The target is a DUF4189 domain-containing protein from Janibacter melonis, possibly a single domain of it: MKTMIRGAAVALAAVGLTAATALPSTSAPSDESRRVYYGAIAMNTRTLDVGYINDYGSSTLAKQYALNRCKKNTQYSSNDGYCKNIVAVRNGCAAVAVKYDSKNRPVRYGYGTDFAKWPAVREAQRQAQGSSSAGTVKTRIYLCTTRYY

The starting design is a 91-residue helical minibinder: MSAAELFALSEEDLDRELAAMSIPELQASARSMFAYARRKMLRYIAEARSEEERADMEEELRQAEAIYDRMMARATPEDLESLLIRLPNSR

Folding the sequences together gives this model.
């Protein structure tokens, strides 16, 4: 009983008996406890298209999913090769920020993780800024895993 | 083990270390990790670039403190391990 039944998976199996499309299984790729979730962000470093997931059961699968989503979201397949895994997080928040030059071209990115959103965002912005005060840094995306409260 | 040492572990090694810890050890580790996170949040609050940003940061810190206090008071292994896992890159 302490391994709370992955009721979504069991309930989705029951829904599958009705031929309805099962809801996405949040636990299908994971065998870890309900208190551990992984998130990941991938980004196309040329187009800034992103792929992400915030509640997977393993870091490896979260990264794979995010990368595949980045490639799917990238408009032209000639740019798919610029998708990269940027950051993953275990039970917390992750962020990616991008610096733009005066012509609005992306020239640098940064990432951050923390238990809370703002520390993750600020670290990403700090990394994206780098040592030069020139340019404009903007947060591209952040996510947080499910957290107990 | 220090928060920095825990953050350097692979996922497999982290799970092994956490499973071997007693409740007092988990509490000590969680306290150390939260102290680093709190110090970082206070720094960002002081450096906030607008009143709106500072207020949002202060609210987030209050929520994190409430979660930490509740989990430390309940002191179950599951809650304490959850709190430790939330700071994978904090130093």
């Amino acid at each position: 009983m302490k391994t709370m039944i992955r009721g979504a998976a069991v309930a989705l199996a029951a829904v599958g008996l009705t031929a309805a499309t099962a809801l996405p299984s949040t636990s299908a790729p994971s065998d870890e406890s309900r208190r551990v979730y992984y998130g990941a962000i991938a980004m196309n470093t040329r187009t800034l298209d992103v792929g992400y997931i915030n509640d997977y059961g393993s870091s490896t699968l979260a990264k794979q999913y995010a990368l595949n989503r980045c490639k799917k979201n990238t408009q032209y397949s000639s740019n798919d090769g610029y998708c990269k895994n940027i950051v993953a997080v275990r039970n917390g928040c992750a962020a990616v920020a991008v610096k733009y030059d005066s012509k609005n071209r992306p020239v640098r990115y940064g990432y951050g993780t923390d238990f809370a959103k703002w520390p993750a965002v600020r670290e990403a912005q700090r990394q994206a800024q780098g040592s030069s005060s020139a340019g404009t840094v903007k947060t591209r995306i952040y996510l947080c895993t499910t957290r107990y409260y | 083990m220090s928060a920095a040492e825990l953050f350097a572990l692979s996922e497999e090694d982290l799970d092994r270390e956490l499973a071997a810890m007693s409740i007092p050890e988990l509490q000590a580790s969680a306290r150390s990790m939260f102290a680093y996170a709190r110090r970082k949040m206070l720094r960002y609050i002081a450096e906030a670039r607008s009143e709106e940003e500072r207020a949002d940061m202060e609210e987030e810190l209050r929520q994190a403190e409430a979660i930490y206090d509740r989990m430390m008071a309940r002191a179950t292994p599951e809650d304490l391990e959850s709190l430790l896992i939330r700071l994978p890159n904090s130093r």

The site spans a target helix bearing K117, W118, P119, R122 and Q125, strand residues including R90 and D114, and loop residues including R35, N91, F115, A116 and Y149. Every structure and binding outcome here comes from computation, not measurement.

## Round 1: position 87

Q: The starting design has no reliable placement on the target, so its contacts are unknown. With L to F at position 87, in helix 5, how does predicted binding stack up?

A: Roughly level, so the edit is dropped. F87 rests against target V89, T113 and D114, but those contacts bring no clear advantage.

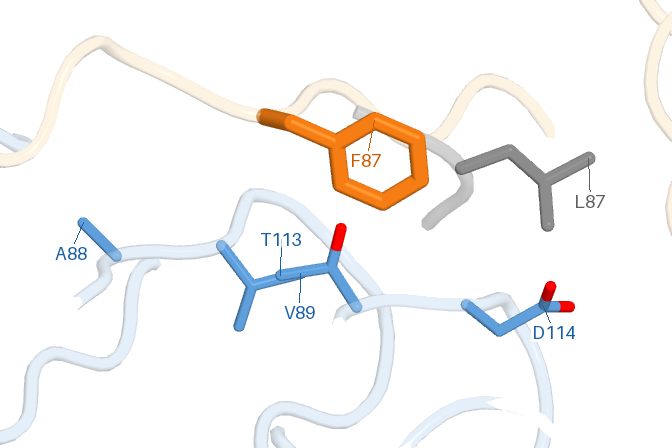
L to F at position 87 near target V89, T113 and D114, with the old binder overlaid on the new pose (old side chain gray, new orange, target residues blue). In every panel, a dashed line is a polar contact in that particular model; some don't hold up in repeat predictions, and the text doesn't count them.

## Round 2: position 64

Q: A64, in helix 4, likewise has no known partners. If a variant with A to H at position 64 were built, would it beat the starting design?

A: Most likely, by the prediction, and it becomes the best design so far. H64 lies against target F115 and A116. Its ring plausibly reaches a nonpolar surface that alanine cannot.

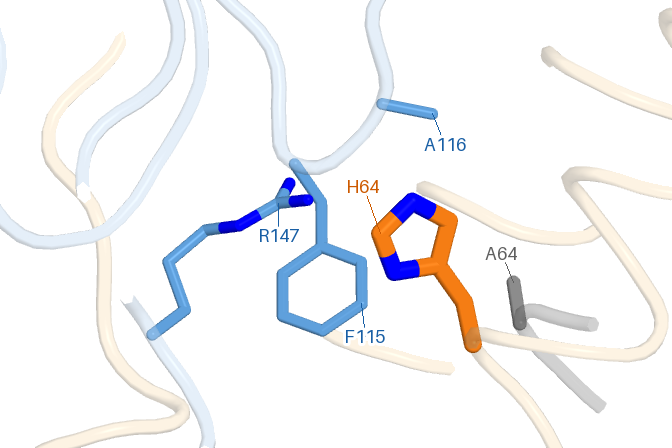
A to H at position 64, with target F115, A116 and R147.

## Round 3: position 37

Q: A37, in helix 3, only grazes target D114 and F115. What is the verdict on A to F at position 37?

A: Predicted to be beneficial, and carried forward. F37 meets target F115, A116 and P119, probably burying more of this hydrophobic patch. Binder I67 also gains target Y149, while binder K40 and E81 each lose a contact.

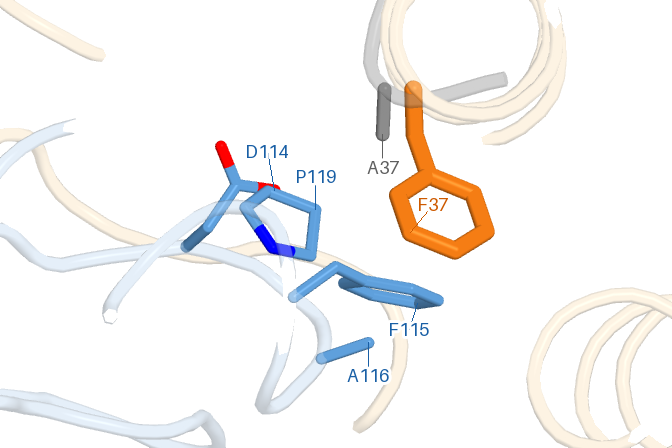
A to F at position 37, with target D114, F115, A116 and P119.

## Round 4: position 71

Q: M71, in helix 4, leans on target Y149. Does M to H at position 71 improve recognition?

A: No, predicted recognition is about the same, and methionine stays. The pose shifts, and H71 only brushes target R147 and Y148. Methionine's contact with Y149 seems dispensable.

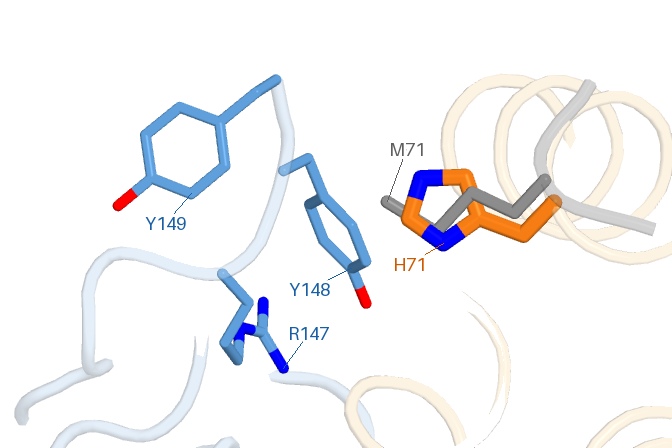
M to H at position 71, with target R147, Y148 and Y149.

## Round 5: positions 57 and 90

Q: Binder M57, in helix 4, touches target W118, and binder S90, in helix 5, hydrogen-bonds to the backbone of target A88. Would M to F at position 57 with S to K at position 90 strengthen, weaken or preserve binding?

A: Weaken it greatly, by this estimate, so both are discarded. No dependable pose remains. Phenylalanine might crowd W118, or lysine might disrupt serine's hydrogen bond, but the effects cannot be separated.

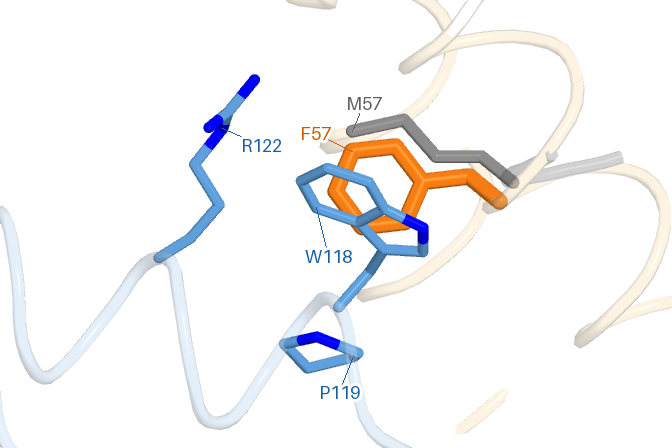
M to F at position 57 near target W118, P119 and R122, with the variant overlaid on the earlier pose.

## Round 6: positions 57 and 87

Q: Binder M57 sits against target W118, and binder L87 just reaches target T113. How do M to L at position 57 and L to Y at position 87 together compare with the best design so far?

A: Far behind it in predicted binding, and neither is kept. The variant has no convincing placement. Both pairs that replace M57 fare badly, hinting that its flexible chain suits W118, though neither isolates it.

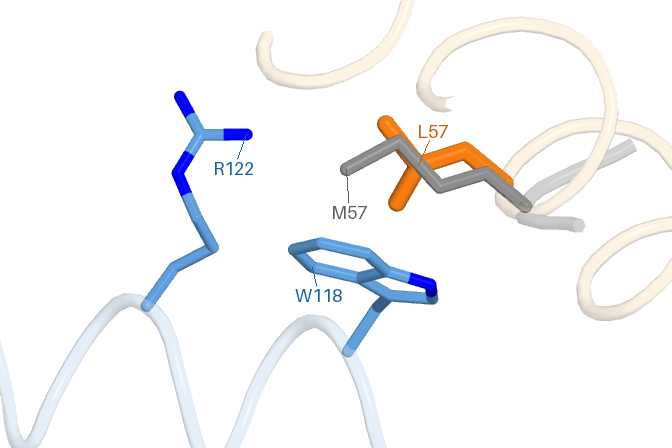
M to L at position 57, with target W118 and R122.

## Round 7: position 53

Q: E53, in helix 4, touches target W118 and forms a salt bridge with target R122. Would E to R at position 53 beat the best design so far?

A: Probably not; it is predicted to fall far short and is dropped. The pose becomes uncertain. Reversing the charge presumably turns attraction to R122 into repulsion.

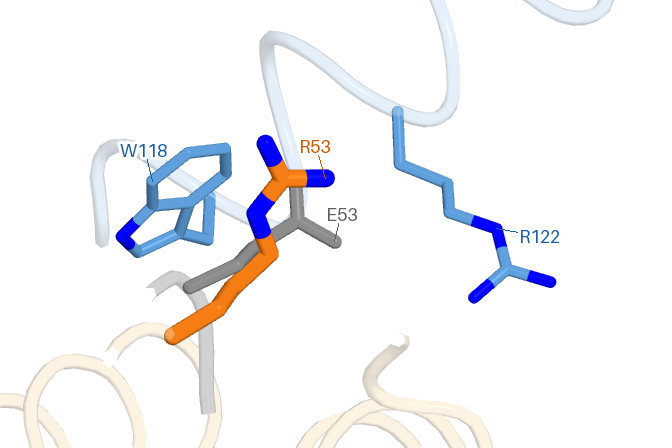
E to R at position 53, with target W118 and R122.

## Round 8: position 56

Q: D56, in helix 4, makes a salt bridge with target K117 and a hydrogen bond to target W118. What is the verdict on D to N at position 56?

A: Predicted to be detrimental, so aspartate stays. In a shifted pose, N56 touches W118 but makes neither bond, and gains elsewhere do not compensate. The two side chains are nearly the same size, which points to charge as the cause.

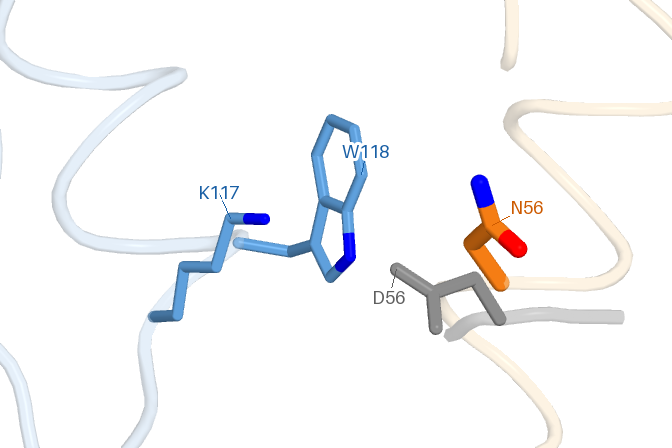
D to N at position 56, with target K117 and W118.

## Round 9: position 53

Q: Binder E53 still contacts target W118 and pairs with target R122. Does E to L at position 53 improve recognition?

A: No, predicted recognition worsens, and the edit is set aside. The pose moves, and L53 keeps the W118 contact without the salt bridge. Removing the charge costs less than reversing it, consistent with R122 favoring an acidic partner.

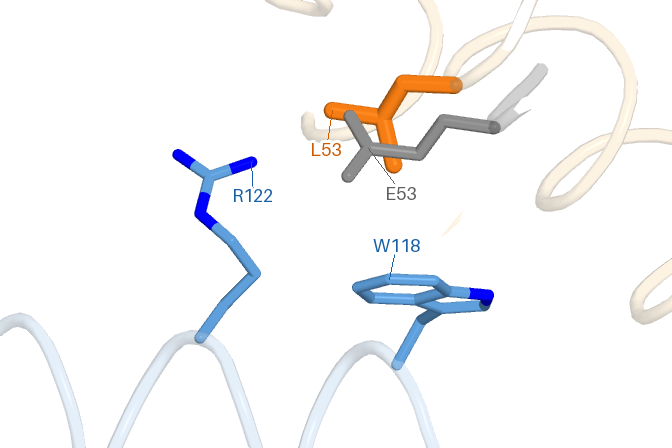
E to L at position 53, with target W118 and R122.

## Round 10: position 18

Q: L18, in helix 2, makes glancing contact with target R90. Does L to N at position 18 strengthen, weaken or preserve binding?

A: Preserves it, by this estimate, and leucine stays. The pose shifts, and N18 has no consistent target partner. Such a peripheral position probably has little to lose.

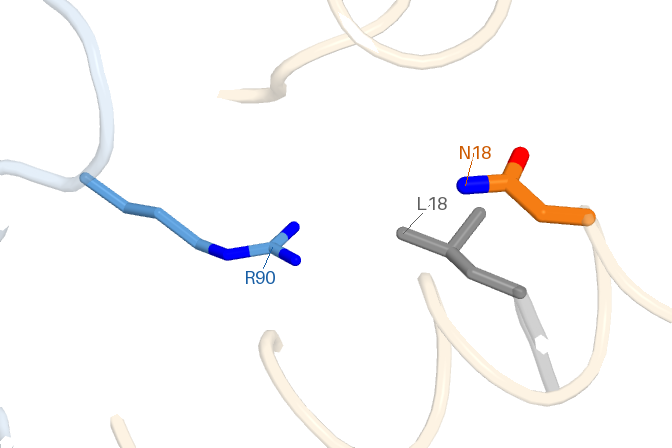
L to N at position 18, with target R90.

## Round 11: position 11

Q: E11, in helix 2, touches and hydrogen-bonds to target S59. How does E to N at position 11 stack up against the best design so far?

A: Roughly level in the prediction, so it is not adopted. N11 keeps the hydrogen bond and lies against target Y38. A neutral amide apparently serves a serine partner as well as an acid does.

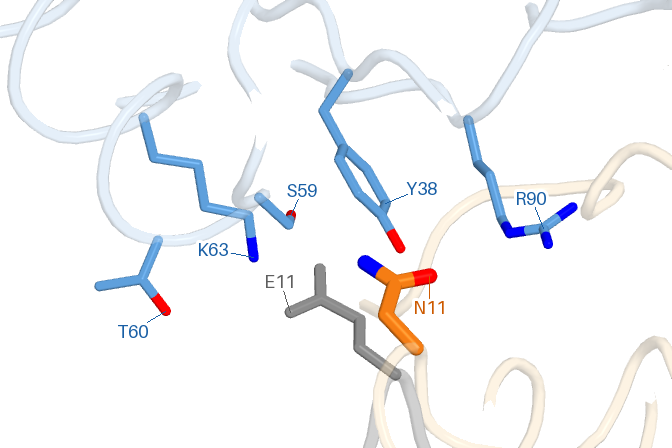
E to N at position 11, with target Y38, S59 and R90.

## Round 12: position 44

Q: Y44, in helix 3, rests on target P119 and R122. If built, would a variant with Y to R at position 44 beat the best design so far?

A: Probably not; predicted binding is far weaker, and tyrosine stays. No reliable pose is found. An aromatic ring suits both proline and arginine as neighbors, whereas the edit likely gives up that fit and sets two positive charges together.

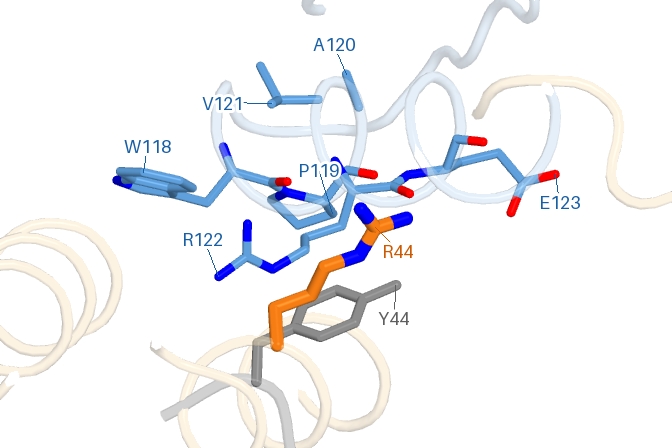
Y to R at position 44 near target W118, P119 and R122, with the variant overlaid on the earlier pose.

## Round 13: position 60

Q: E60, in helix 4, touches target A116 and K117 and hydrogen-bonds to the backbone of K117 and W118. What is the verdict on E to M at position 60?

A: Predicted to be severely detrimental, and rejected. The binder loses its defined placement. Backbone NH groups at the start of a helix are exposed, so glutamate probably caps this target helix in a way methionine cannot.

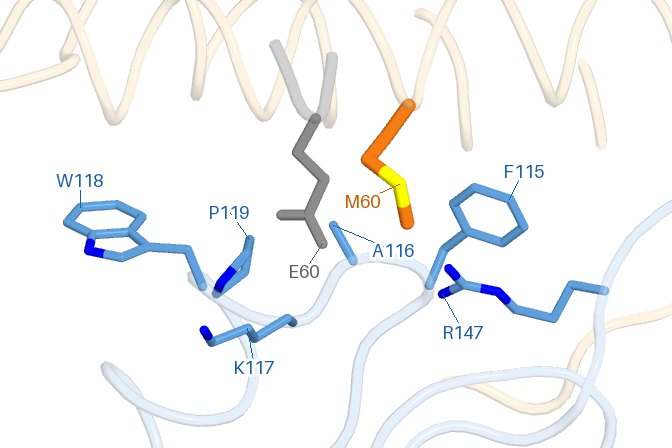
E to M at position 60, with target A116, K117 and W118.

## Round 14: position 75

Q: A75, in the loop between helices 4 and 5, has no lasting target contact. Does A to G at position 75 improve recognition?

A: Yes, predicted recognition improves, and the edit is kept. G75 has no steady partner either, but the pose shifts: binder E11 bonds to target Y38 and R90, while binder F37 and I85 leave target F115. Glycine may let the loop bend differently, though the contacts do not settle the reason.

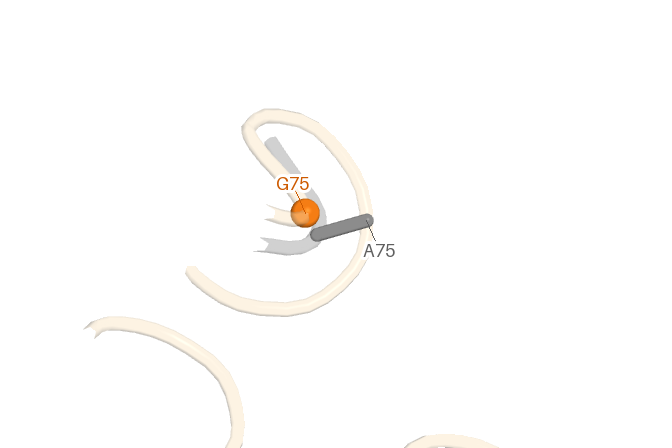
A to G at position 75, with the old binder overlaid on the new pose and no target residue close enough to draw.

## Round 15: positions 82 and 88

Q: In helix 5, S82 skims target Y149 and P88 sits against target V89. Would S to P at position 82 with P to Q at position 88 strengthen, weaken or preserve binding?

A: Strengthen it greatly, by this estimate, and both are carried forward. P82 meets target R35, while Q88 only grazes target R90. In the shifted pose, binder F34 and F37 close on target F115, and binder E11 loses its new bonds. Moving a proline may reshape helix 5, but neither edit can be credited alone.

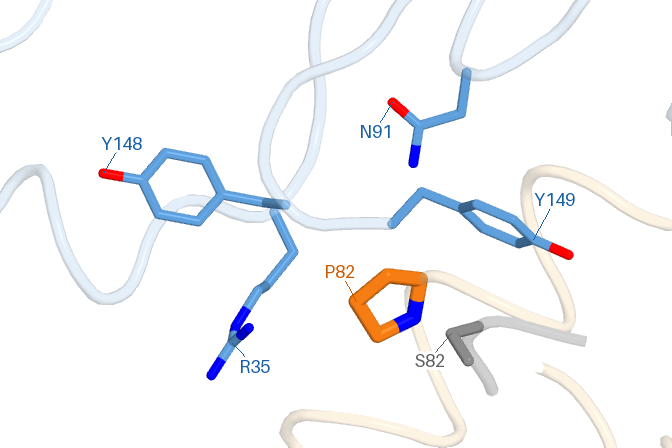
S to P at position 82, with target R35, N91 and Y149.

## Round 16: position 82

Q: Binder P82 now lies against target R35. How does P to R at position 82 compare with the best design so far?

A: Roughly level in predicted binding, so proline stays. R82 also touches R35, and binder I85 gains target V36. Proline itself does not appear essential here.

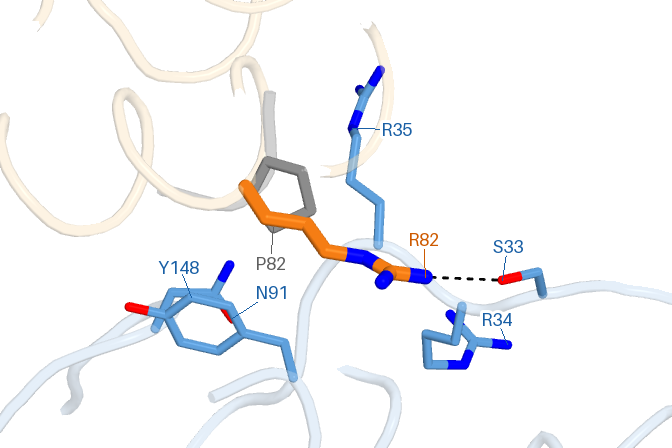
P to R at position 82, with target R34, R35 and N91.

## Round 17: position 85

Q: I85, in helix 5, contacts target R90 and N91. Would I to V at position 85 beat the best design so far?

A: Probably not; they are predicted to be even, and isoleucine stays. V85 keeps both partners, so a slightly smaller branched chain seems sufficient. A new salt bridge from binder D79 to target R35 brings no clear gain.

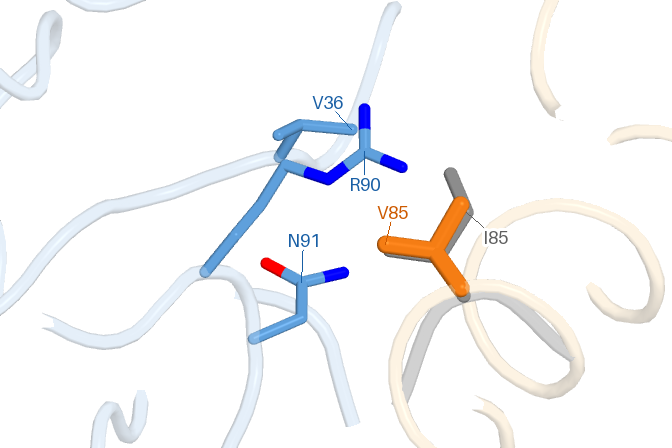
I to V at position 85, with target V36, R90 and N91.

## Round 18: positions 44 and 89

Q: Binder Y44 covers target P119 and R122. Binder N89, in helix 5, hydrogen-bonds to the backbone of target R90 and N91 and touches target D114. What is the verdict on Y to K at position 44 with N to D at position 89?

A: Predicted to be highly detrimental, and both are dropped. No trustworthy pose remains. Lysine may repeat arginine's problem at position 44, and aspartate may be repelled by D114, but their shares are unknown.

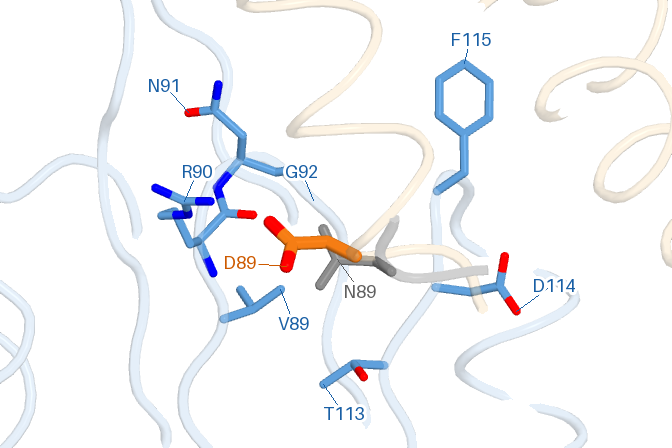
N to D at position 89 near target R90, N91 and D114, with the variant overlaid on the earlier pose.

## Round 19: position 87

Q: Binder L87 now presses against target F115. Does L to A at position 87 improve recognition?

A: No, predicted recognition worsens sharply, and leucine stays. The pose shifts, A87 lies by target T113 and D114, and binder F34 and F37 also lose F115. Hydrophobic bulk here probably holds that cluster together, which fits phenylalanine being tolerated in the starting design.

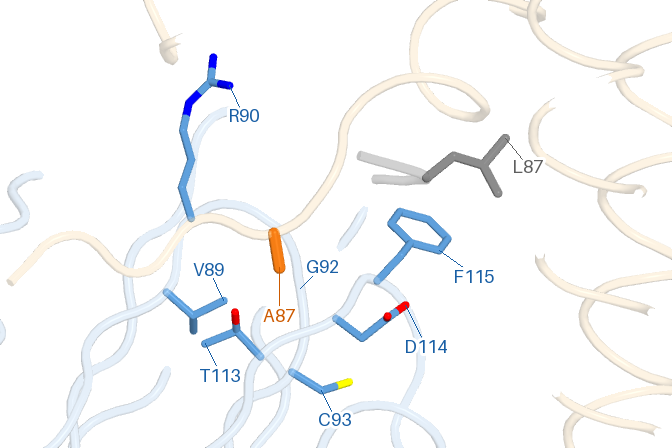
L to A at position 87 near target T113, D114 and F115, with the old binder overlaid on the new pose.

## What the predictions favor

The best design overall comes from round 15 and carries F37, H64, G75, P82 and Q88. It has a confidently modelled interface and is predicted to bind far better than the start: MSAAELFALSEEDLDRELAAMSIPELQASARSMFAYFRRKMLRYIAEARSEEERADMEEELRQHEAIYDRMMARGTPEDLEPLLIRLQNSR

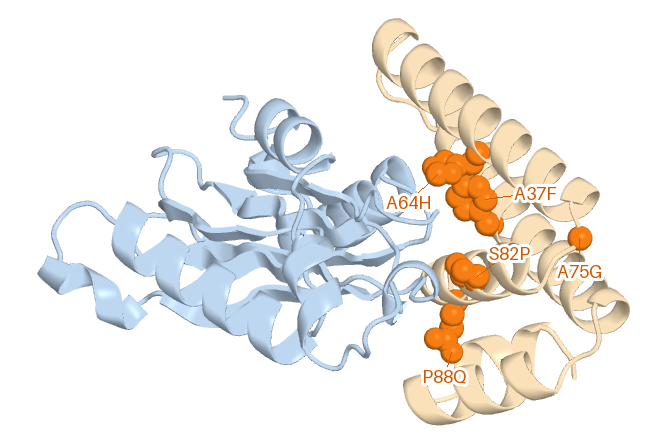
The final complex, with the target pale blue, the binder pale orange and side chains that differ from the start as orange spheres.

The predictions favor surrounding target F115 with rings and hydrophobic side chains. Binder F37, H64 and L87 have the direct evidence, with F34, L83 and R86 alongside. Binder Y44 supplies an aromatic face for target P119 and R122.

Along the target helix, they favor acids: binder E53 for R122, D56 for K117 and W118, and E60 for the backbone at the helix's start. Binder M57 and N89 are worth retaining, though neither is tested alone. Glycine at binder position 75 and the P82 and Q88 pair appear to help indirectly, while positions 11, 18, 71, 82 and 85 tolerate the replacements tried.

The changes to avoid, by these predictions, are positive charges at binder positions 44 and 53, loss of the acid at 53, 56 or 60, and shrinking position 87 to alanine.